Student: What are the two sequences?

Tutor: The target is the nucleoid-structuring protein H-NS from the Burkholderia cepacia complex: MKHGLEGAGVGPLEGNRYLDLVKRHHALQDEIDRVRRREVKRVVSCIVKMMEVYGLDLEQIKDGVERQSSPHREVEPKYMDPQTGKTWSGRGRMPLWMRDKRKEDYLLPAP

The starting design is a 73-residue minibinder: MSRFENMSDPEIFRALQRLMERLEKAVSEGDFKEVGDILEEMLEALKAMASKGYASAPGKYFLARIIELILRQ

A model of the two together, with the target as the first chain:
Amino acid sequence: MKHGLEGAGVGPLEGNRYLDLVKRHHALQDEIDRVRRREVKRVVSCIVKMMEVYGLDLEQIKDGVERQSSPHREVEPKYMDPQTGKTWSGRGRMPLWMRDKRKEDYLLPAP
Amino acid sequence: MSRFENMSDPEIFRALQRLMERLEKAVSEGDFKEVGDILEEMLEALKAMASKGYASAPGKYFLARIIELILRQ
């Protein structure tokens, strides 16, 4: 005994059922793409707002990254004082601004 | 007012470090909603640092790393 009527109603038209499944897949794909685009727009908006906090554009950020590759740059900064922007590589004598502080609290993200 | 306005210097810096770790994971997983949520928190931290009169170099450094991480995709 078999009660699967959807098979009977669509079985003679196998191409119709296949086409319906393809349409559902494409519709779902379109919905996924719309959600992704919305979230990407949100991400871009946040980055633009961050740049506005400091009055930067992409060219200035690229220049900042290029300074790390400068032939005059022999030591990369590892720690930074948030108040002054002074840096320390972690090598040599500990600077006075770090003297009574925990190094891990001032660690910069790796390039 | 954001939650960062009452944080001390090391607290804000640690919060940004933890947010960078979360961001790296979210980007690697393609979780754009989480990326957006993290970036909004980071934006508020950067605004708080600027409003407190901190040097701009730390915020600019974090921003450059954020952009590099996202564009690496």
């Amino acid at each position: 005994m078999k009660h699967g009527l959807e098979g009977a109603g669509v079985g003679p038209l196998e191409g119709n059922r296949y086409l319906d499944l393809v349409k559902r897949h494409h519709a779902l794909q379109d919905e996924i793409d719309r959600v992704r685009r919305r979230e990407v727009k949100r991400v871009v908006s946040c980055i633009v707002k961050m740049m506005e906090v400091y009055g930067l554009d992409l060219e200035q950020i690229k220049d900042g990254v290029e300074r790390q590759s400068s032939p005059h740059r022999e030591v990369e900064p590892k720690y930074m004082d948030p108040q002054t922007g002074k840096t320390w590589s972690g090598r040599g004598r500990m600077p006075l601004w770090m003297r009574d502080k925990r190094k891990e609290d001032y660690l910069l993200p790796a390039p | 007012m954001s939650r960062f306005e009452n944080m001390s210097d090391p607290e804000i810096f640690r919060a940004l470090q933890r947010l960078m770790e979360r961001l790296e994971k979210a980007v690697s997983e393609g979780d754009f909603k989480e990326v957006g949520d993290i970036l909004e928190e980071m934006l508020e931290a950067l605004k708080a640092m600027a409003s407190k009169g901190y040097a701009s170099a730390p915020g600019k450094y974090f921003l450059a790393r954020i952009i590099e991480l996202i564009l690496r995709q």

Student: Where does it sit?

Tutor: Its second and third helices lie against the target's helical region around Arg42, Val43, Met50 and Tyr54. Its first and third helices meet the target's Met80 to Gln83 and Asp105 to Pro111 segments. All structures and mutation effects here are inferred from computational predictions, not measured.

Student: What does G36D/P58Q do to the binder?

Tutor: It is predicted to be severely damaging, leaving no reliable pose. Gly36 in helix 2 lies just off target Arg42, Val43 and Cys46, while Pro58 in helix 3 rests on target Met80 and Pro82. Aspartate may crowd the first spot, or glutamine may suit the nonpolar second one poorly. The starting design stays.

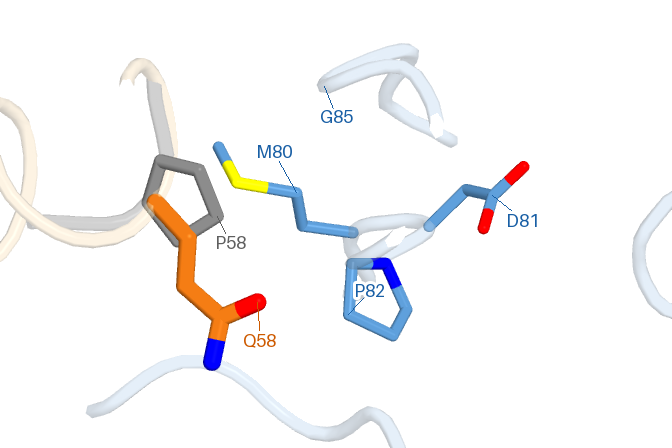
P58Q beside target Met80, Asp81, Pro82 and Gly85, with the old side chain gray, the new one orange and target residues blue. Only one of the repeated predictions is pictured each time, with dashes for its possible hydrogen bonds; the text goes by what most predictions agree on, which may be fewer bonds.

Student: And F32V/R65E?

Tutor: The pair is predicted to be tolerated, with no gain, so it is not kept. Val32 still touches target Glu39 and Val40 but lacks phenylalanine's reach to Arg36. Glu65 stays against target Pro109 and Pro111 without arginine's hydrogen bonds to the nearby backbone, suggesting those bonds are dispensable.

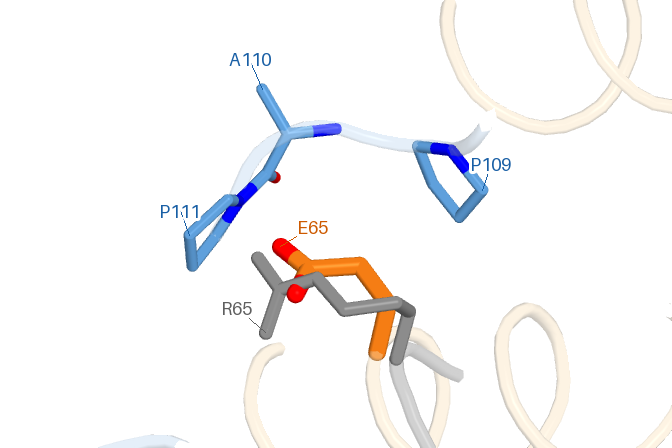
R65E with target Pro109, Ala110 and Pro111.

Student: How about L39W/L43M?

Tutor: This variant is far inferior by the score, and its placement is uncertain. These helix 2 leucines cover target Val43, Cys46, Lys49 and Met50. Tryptophan may be too bulky for that surface, though methionine could share the blame.

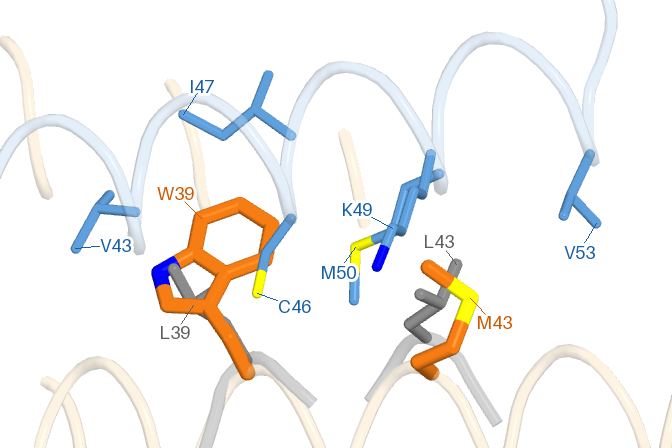
L39W/L43M with target Val43, Cys46, Ile47, Lys49, Met50 and Val53.

Student: What comes of F13R/F62W?

Tutor: It is predicted to destabilize the complex. Phe13 in helix 1 nestles among target Pro82, Tyr106 and Leu108, whereas arginine turns to Asp105 and hydrogen-bonds to its backbone. Trp62 keeps the contact with target Pro109, so the vacated hydrophobic patch seems the likelier cause.

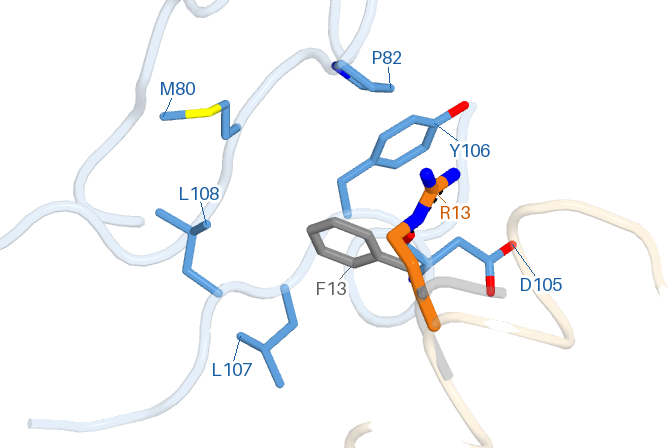
F13R with target Met80, Pro82, Asp105, Tyr106 and Leu108.

Student: What about Y54M/K60Q?

Tutor: It is predicted to be harmless but no improvement, and is set aside. In the binder's loop, Met54 touches target Pro82 where tyrosine touched Gln83. Gln60 lies against target Tyr54 and Leu56 as lysine did, so that contact appears not to need a charge.

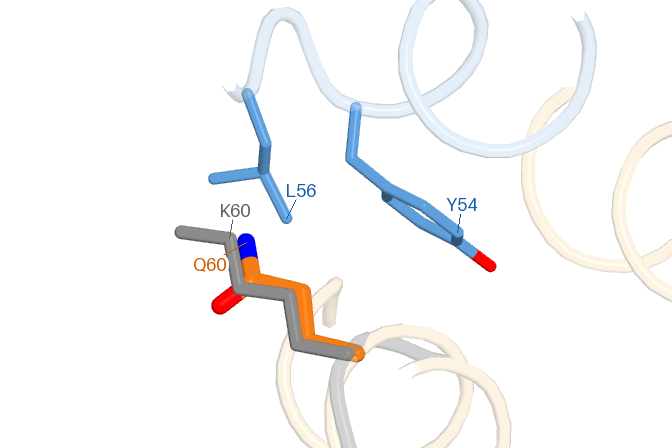
K60Q with target Tyr54 and Leu56.

Student: And K47L/F62R?

Tutor: These mutations are predicted to be harmful. Binder residue 47 only grazes target Val53 either way. Arg62, however, gives up phenylalanine's contact with target Pro109 and merely brushes Gln68, and the binder shifts. Losing an aromatic ring against proline is a plausible cause.

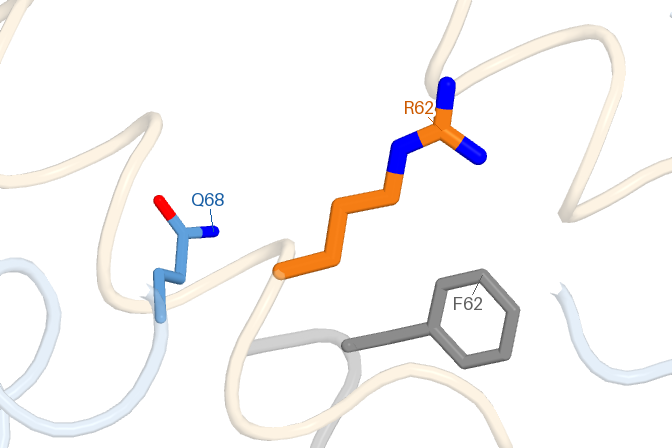
F62R near target Gln68, with the old binder laid onto the new pose.

Student: How does R14V/L39W fare?

Tutor: It is predicted to destabilize the complex greatly, and no dependable pose emerges. Valine cannot form Arg14's salt bridge with target Asp105, and tryptophan again replaces the leucine on target Val43, Cys46 and Met50. Both Trp39 variants fare badly, which points to crowding without isolating it.

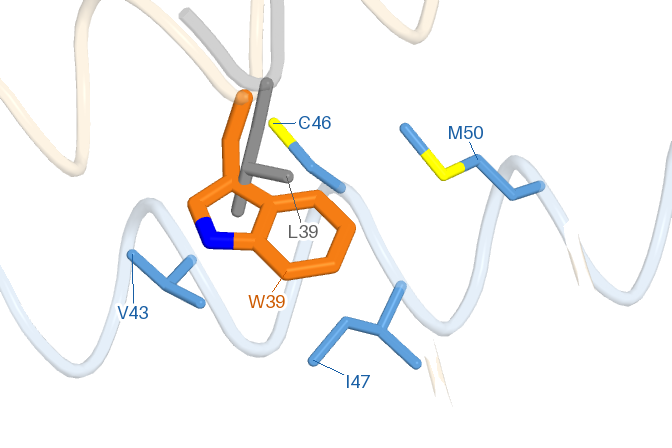
L39W with target Val43, Cys46, Ile47 and Met50.

Student: What happens with E40Y/F62R?

Tutor: It is far inferior by the score, with no trustworthy pose. Tyrosine removes the charge that pairs Glu40 with target Arg42, while arginine again replaces the ring on target Pro109. The larger drop than with K47L/F62R suggests that the salt bridge matters or that tyrosine fits poorly.

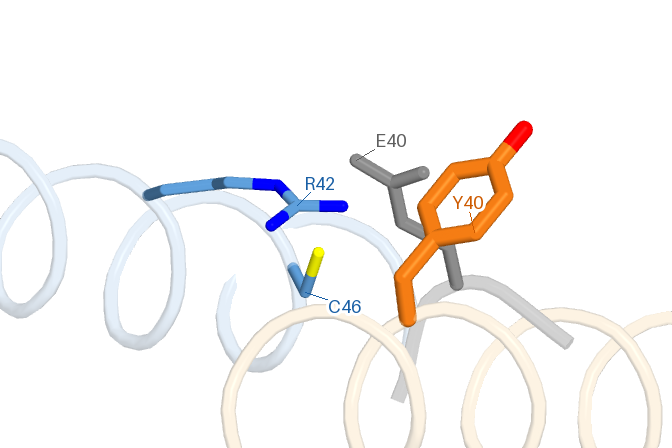
E40Y with target Arg42 and Cys46, the variant laid onto the earlier design's pose.

Student: And G59F/I70L?

Tutor: The predicted effect is neutral. Gly59 in helix 3 hardly reaches target Tyr54, while phenylalanine spreads over Met50, Val53, Tyr54 and Leu56. Leu70 loosens isoleucine's contact with target Ile47, and some hydrogen bonds elsewhere disappear. Gains and losses may cancel.

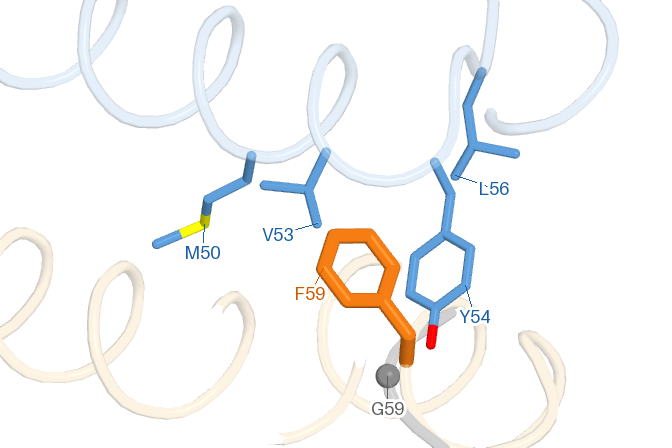
G59F with target Met50, Val53, Tyr54 and Leu56.

Student: What about Q17F/G59I?

Tutor: This is predicted to be tolerated without benefit, so the starting design remains the best design so far. Phe17 trades glutamine's hydrogen bonds to the backbone of target Glu104 and Leu107 for nonpolar contact with Leu107, Leu108 and Pro109. Ile59 settles on target Tyr54, but binder Lys60 loses contact with that ring.

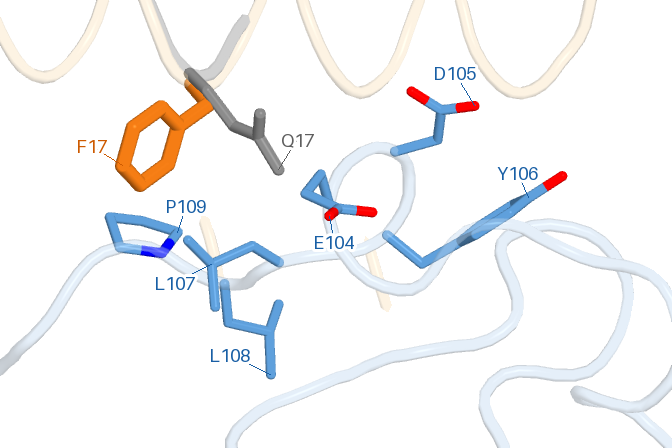
Q17F with target Glu104 through Pro109.

Student: And F13D/K60N?

Tutor: It is predicted to be highly damaging, and the pose cannot be trusted. Aspartate puts a charge where Phe13 meets target Pro82, Tyr106 and Leu108, echoing the concern with arginine. Asparagine may also be too short to reach target Tyr54 and Leu56.

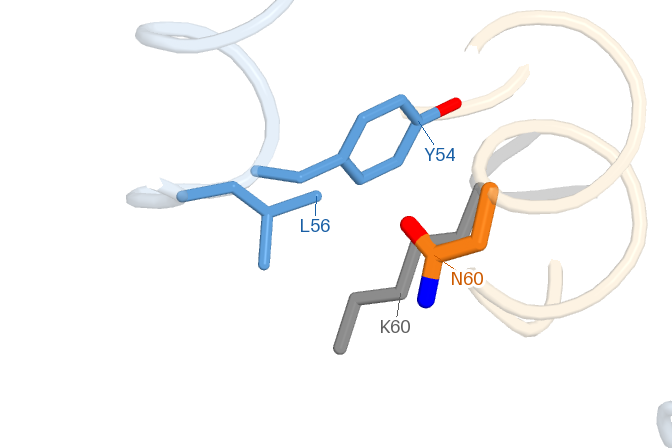
K60N with target Tyr54 and Leu56, the variant laid onto the earlier design's pose.

Student: What does F32I/A64I do?

Tutor: It is predicted to stabilize the complex and becomes the best design so far. Ala64 in helix 3 has no lasting target contact, but isoleucine reaches target Ile61, Gly64, Val65 and Gln68. Ile32 keeps target Glu39 and Val40, exchanging Arg36 for Val43. The added hydrophobic contact at 64 is a likely explanation, although either mutation could contribute.

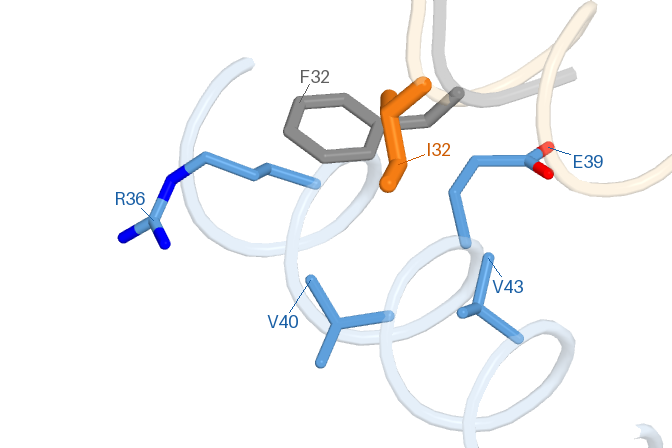
F32I with target Arg36, Glu39, Val40 and Val43.

Student: How about K33E/A55S on that design?

Tutor: The pair is predicted to be advantageous, and both mutations carry forward. Glu33 removes a positive charge near target Arg42 and keeps the backbone hydrogen bond to it, but now sits near negative Glu39. Ser55, like alanine, bonds backbone to backbone with target Gln83 and touches Thr84. Relieved repulsion may help, but the contacts do not settle it.

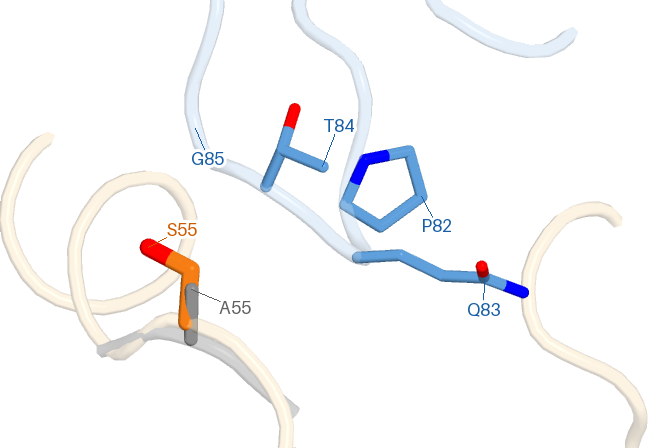
A55S with target Pro82, Gln83, Thr84 and Gly85.

Student: And F62R/I64A?

Tutor: Against the best design so far, it is predicted to be very harmful. Arg62 leaves target Pro109 and just skims Glu76, Ala64 retains only target Ile61, and the binder shifts. This fits a role for both hydrophobic side chains without separating them, and Phe62 and Ile64 stay.

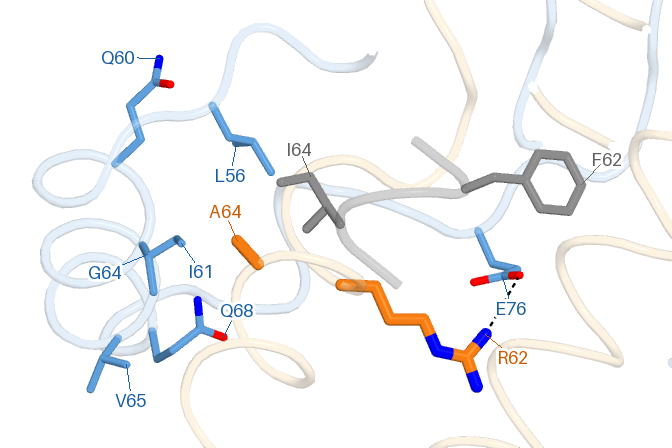
F62R/I64A with target residues including Ile61, Gly64, Val65, Gln68 and Glu76.

Student: What about E33R/A57E?

Tutor: It is about level by the score and is not adopted. Arg33 keeps the contacts with target Glu39 and Arg42, without the like-charge pairing with Glu39. Glu57 adds target Gly85 to alanine's contact with Met80. Since a positive residue 33 is tolerated here, charge alone is a doubtful explanation for the earlier gain.

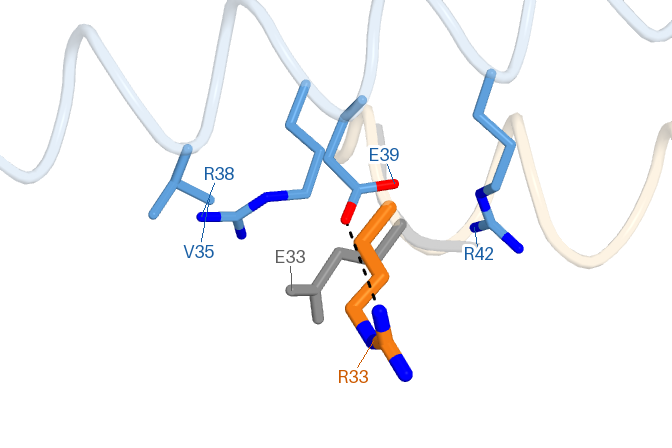
E33R with target Val35, Arg38, Glu39 and Arg42.

Student: And P10D/K60Q?

Tutor: This variant is predicted to be helpful and becomes the best design so far. Pro10 in helix 1 leans on target Asp105, whereas aspartate touches and hydrogen-bonds to Tyr106. Gln60 preserves lysine's contacts with target Tyr54 and Leu56. K60Q brings no gain alongside Y54M, so the new bond may be responsible, though Asp10 is never tested alone.

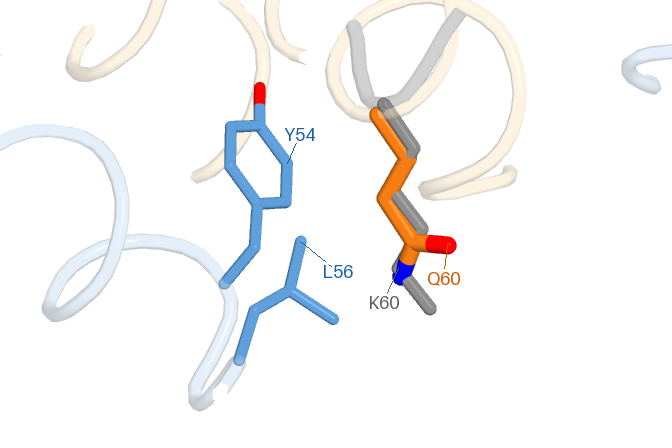
K60Q with target Tyr54 and Leu56.

Student: Which design is best overall?

Tutor: The one carrying P10D/F32I/K33E/A55S/K60Q/A64I, which is far superior to the start by the score and has a confidently predicted interface: MSRFENMSDDEIFRALQRLMERLEKAVSEGDIEEVGDILEEMLEALKAMASKGYSSAPGQYFLIRIIELILRQ

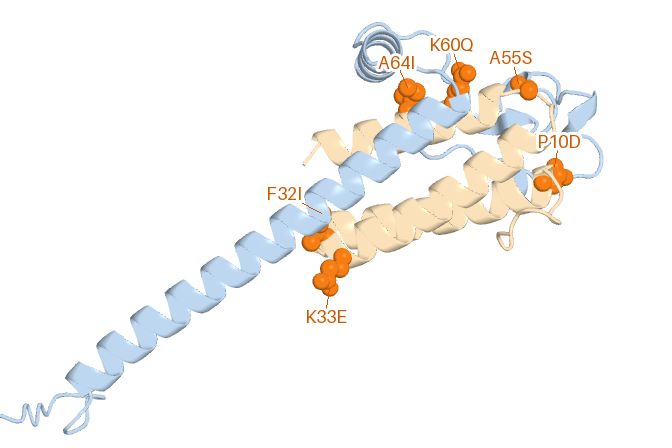
The final complex, target pale blue and binder pale orange, with side chains that differ from the start as orange spheres.

Student: So what does this target want from a binder?

Tutor: The predictions favor hydrophobic contact across both regions. On the target's helices, that means binder Leu39 and Leu43 around target Met50, and a branched side chain such as Ile64 against target Ile61 and Val65. In the other region, it means aromatic Phe13 among target Pro82, Tyr106 and Leu108, Phe62 on target Pro109, and Pro58 by target Met80.

Around these, the favored design has acidic Asp37 and Glu40 facing target Arg42, Asp10 bonding to target Tyr106, and a small residue 55 whose backbone meets target Gln83. Binder positions 17, 32, 33, 59 and 65 appear more forgiving, and extra contacts alone need not help.

The predictions argue against a charge at binder position 13, arginine at 62, tryptophan at 39 and losing the acid at 40. Because every mutation comes paired with another, these residue-level preferences remain inferences.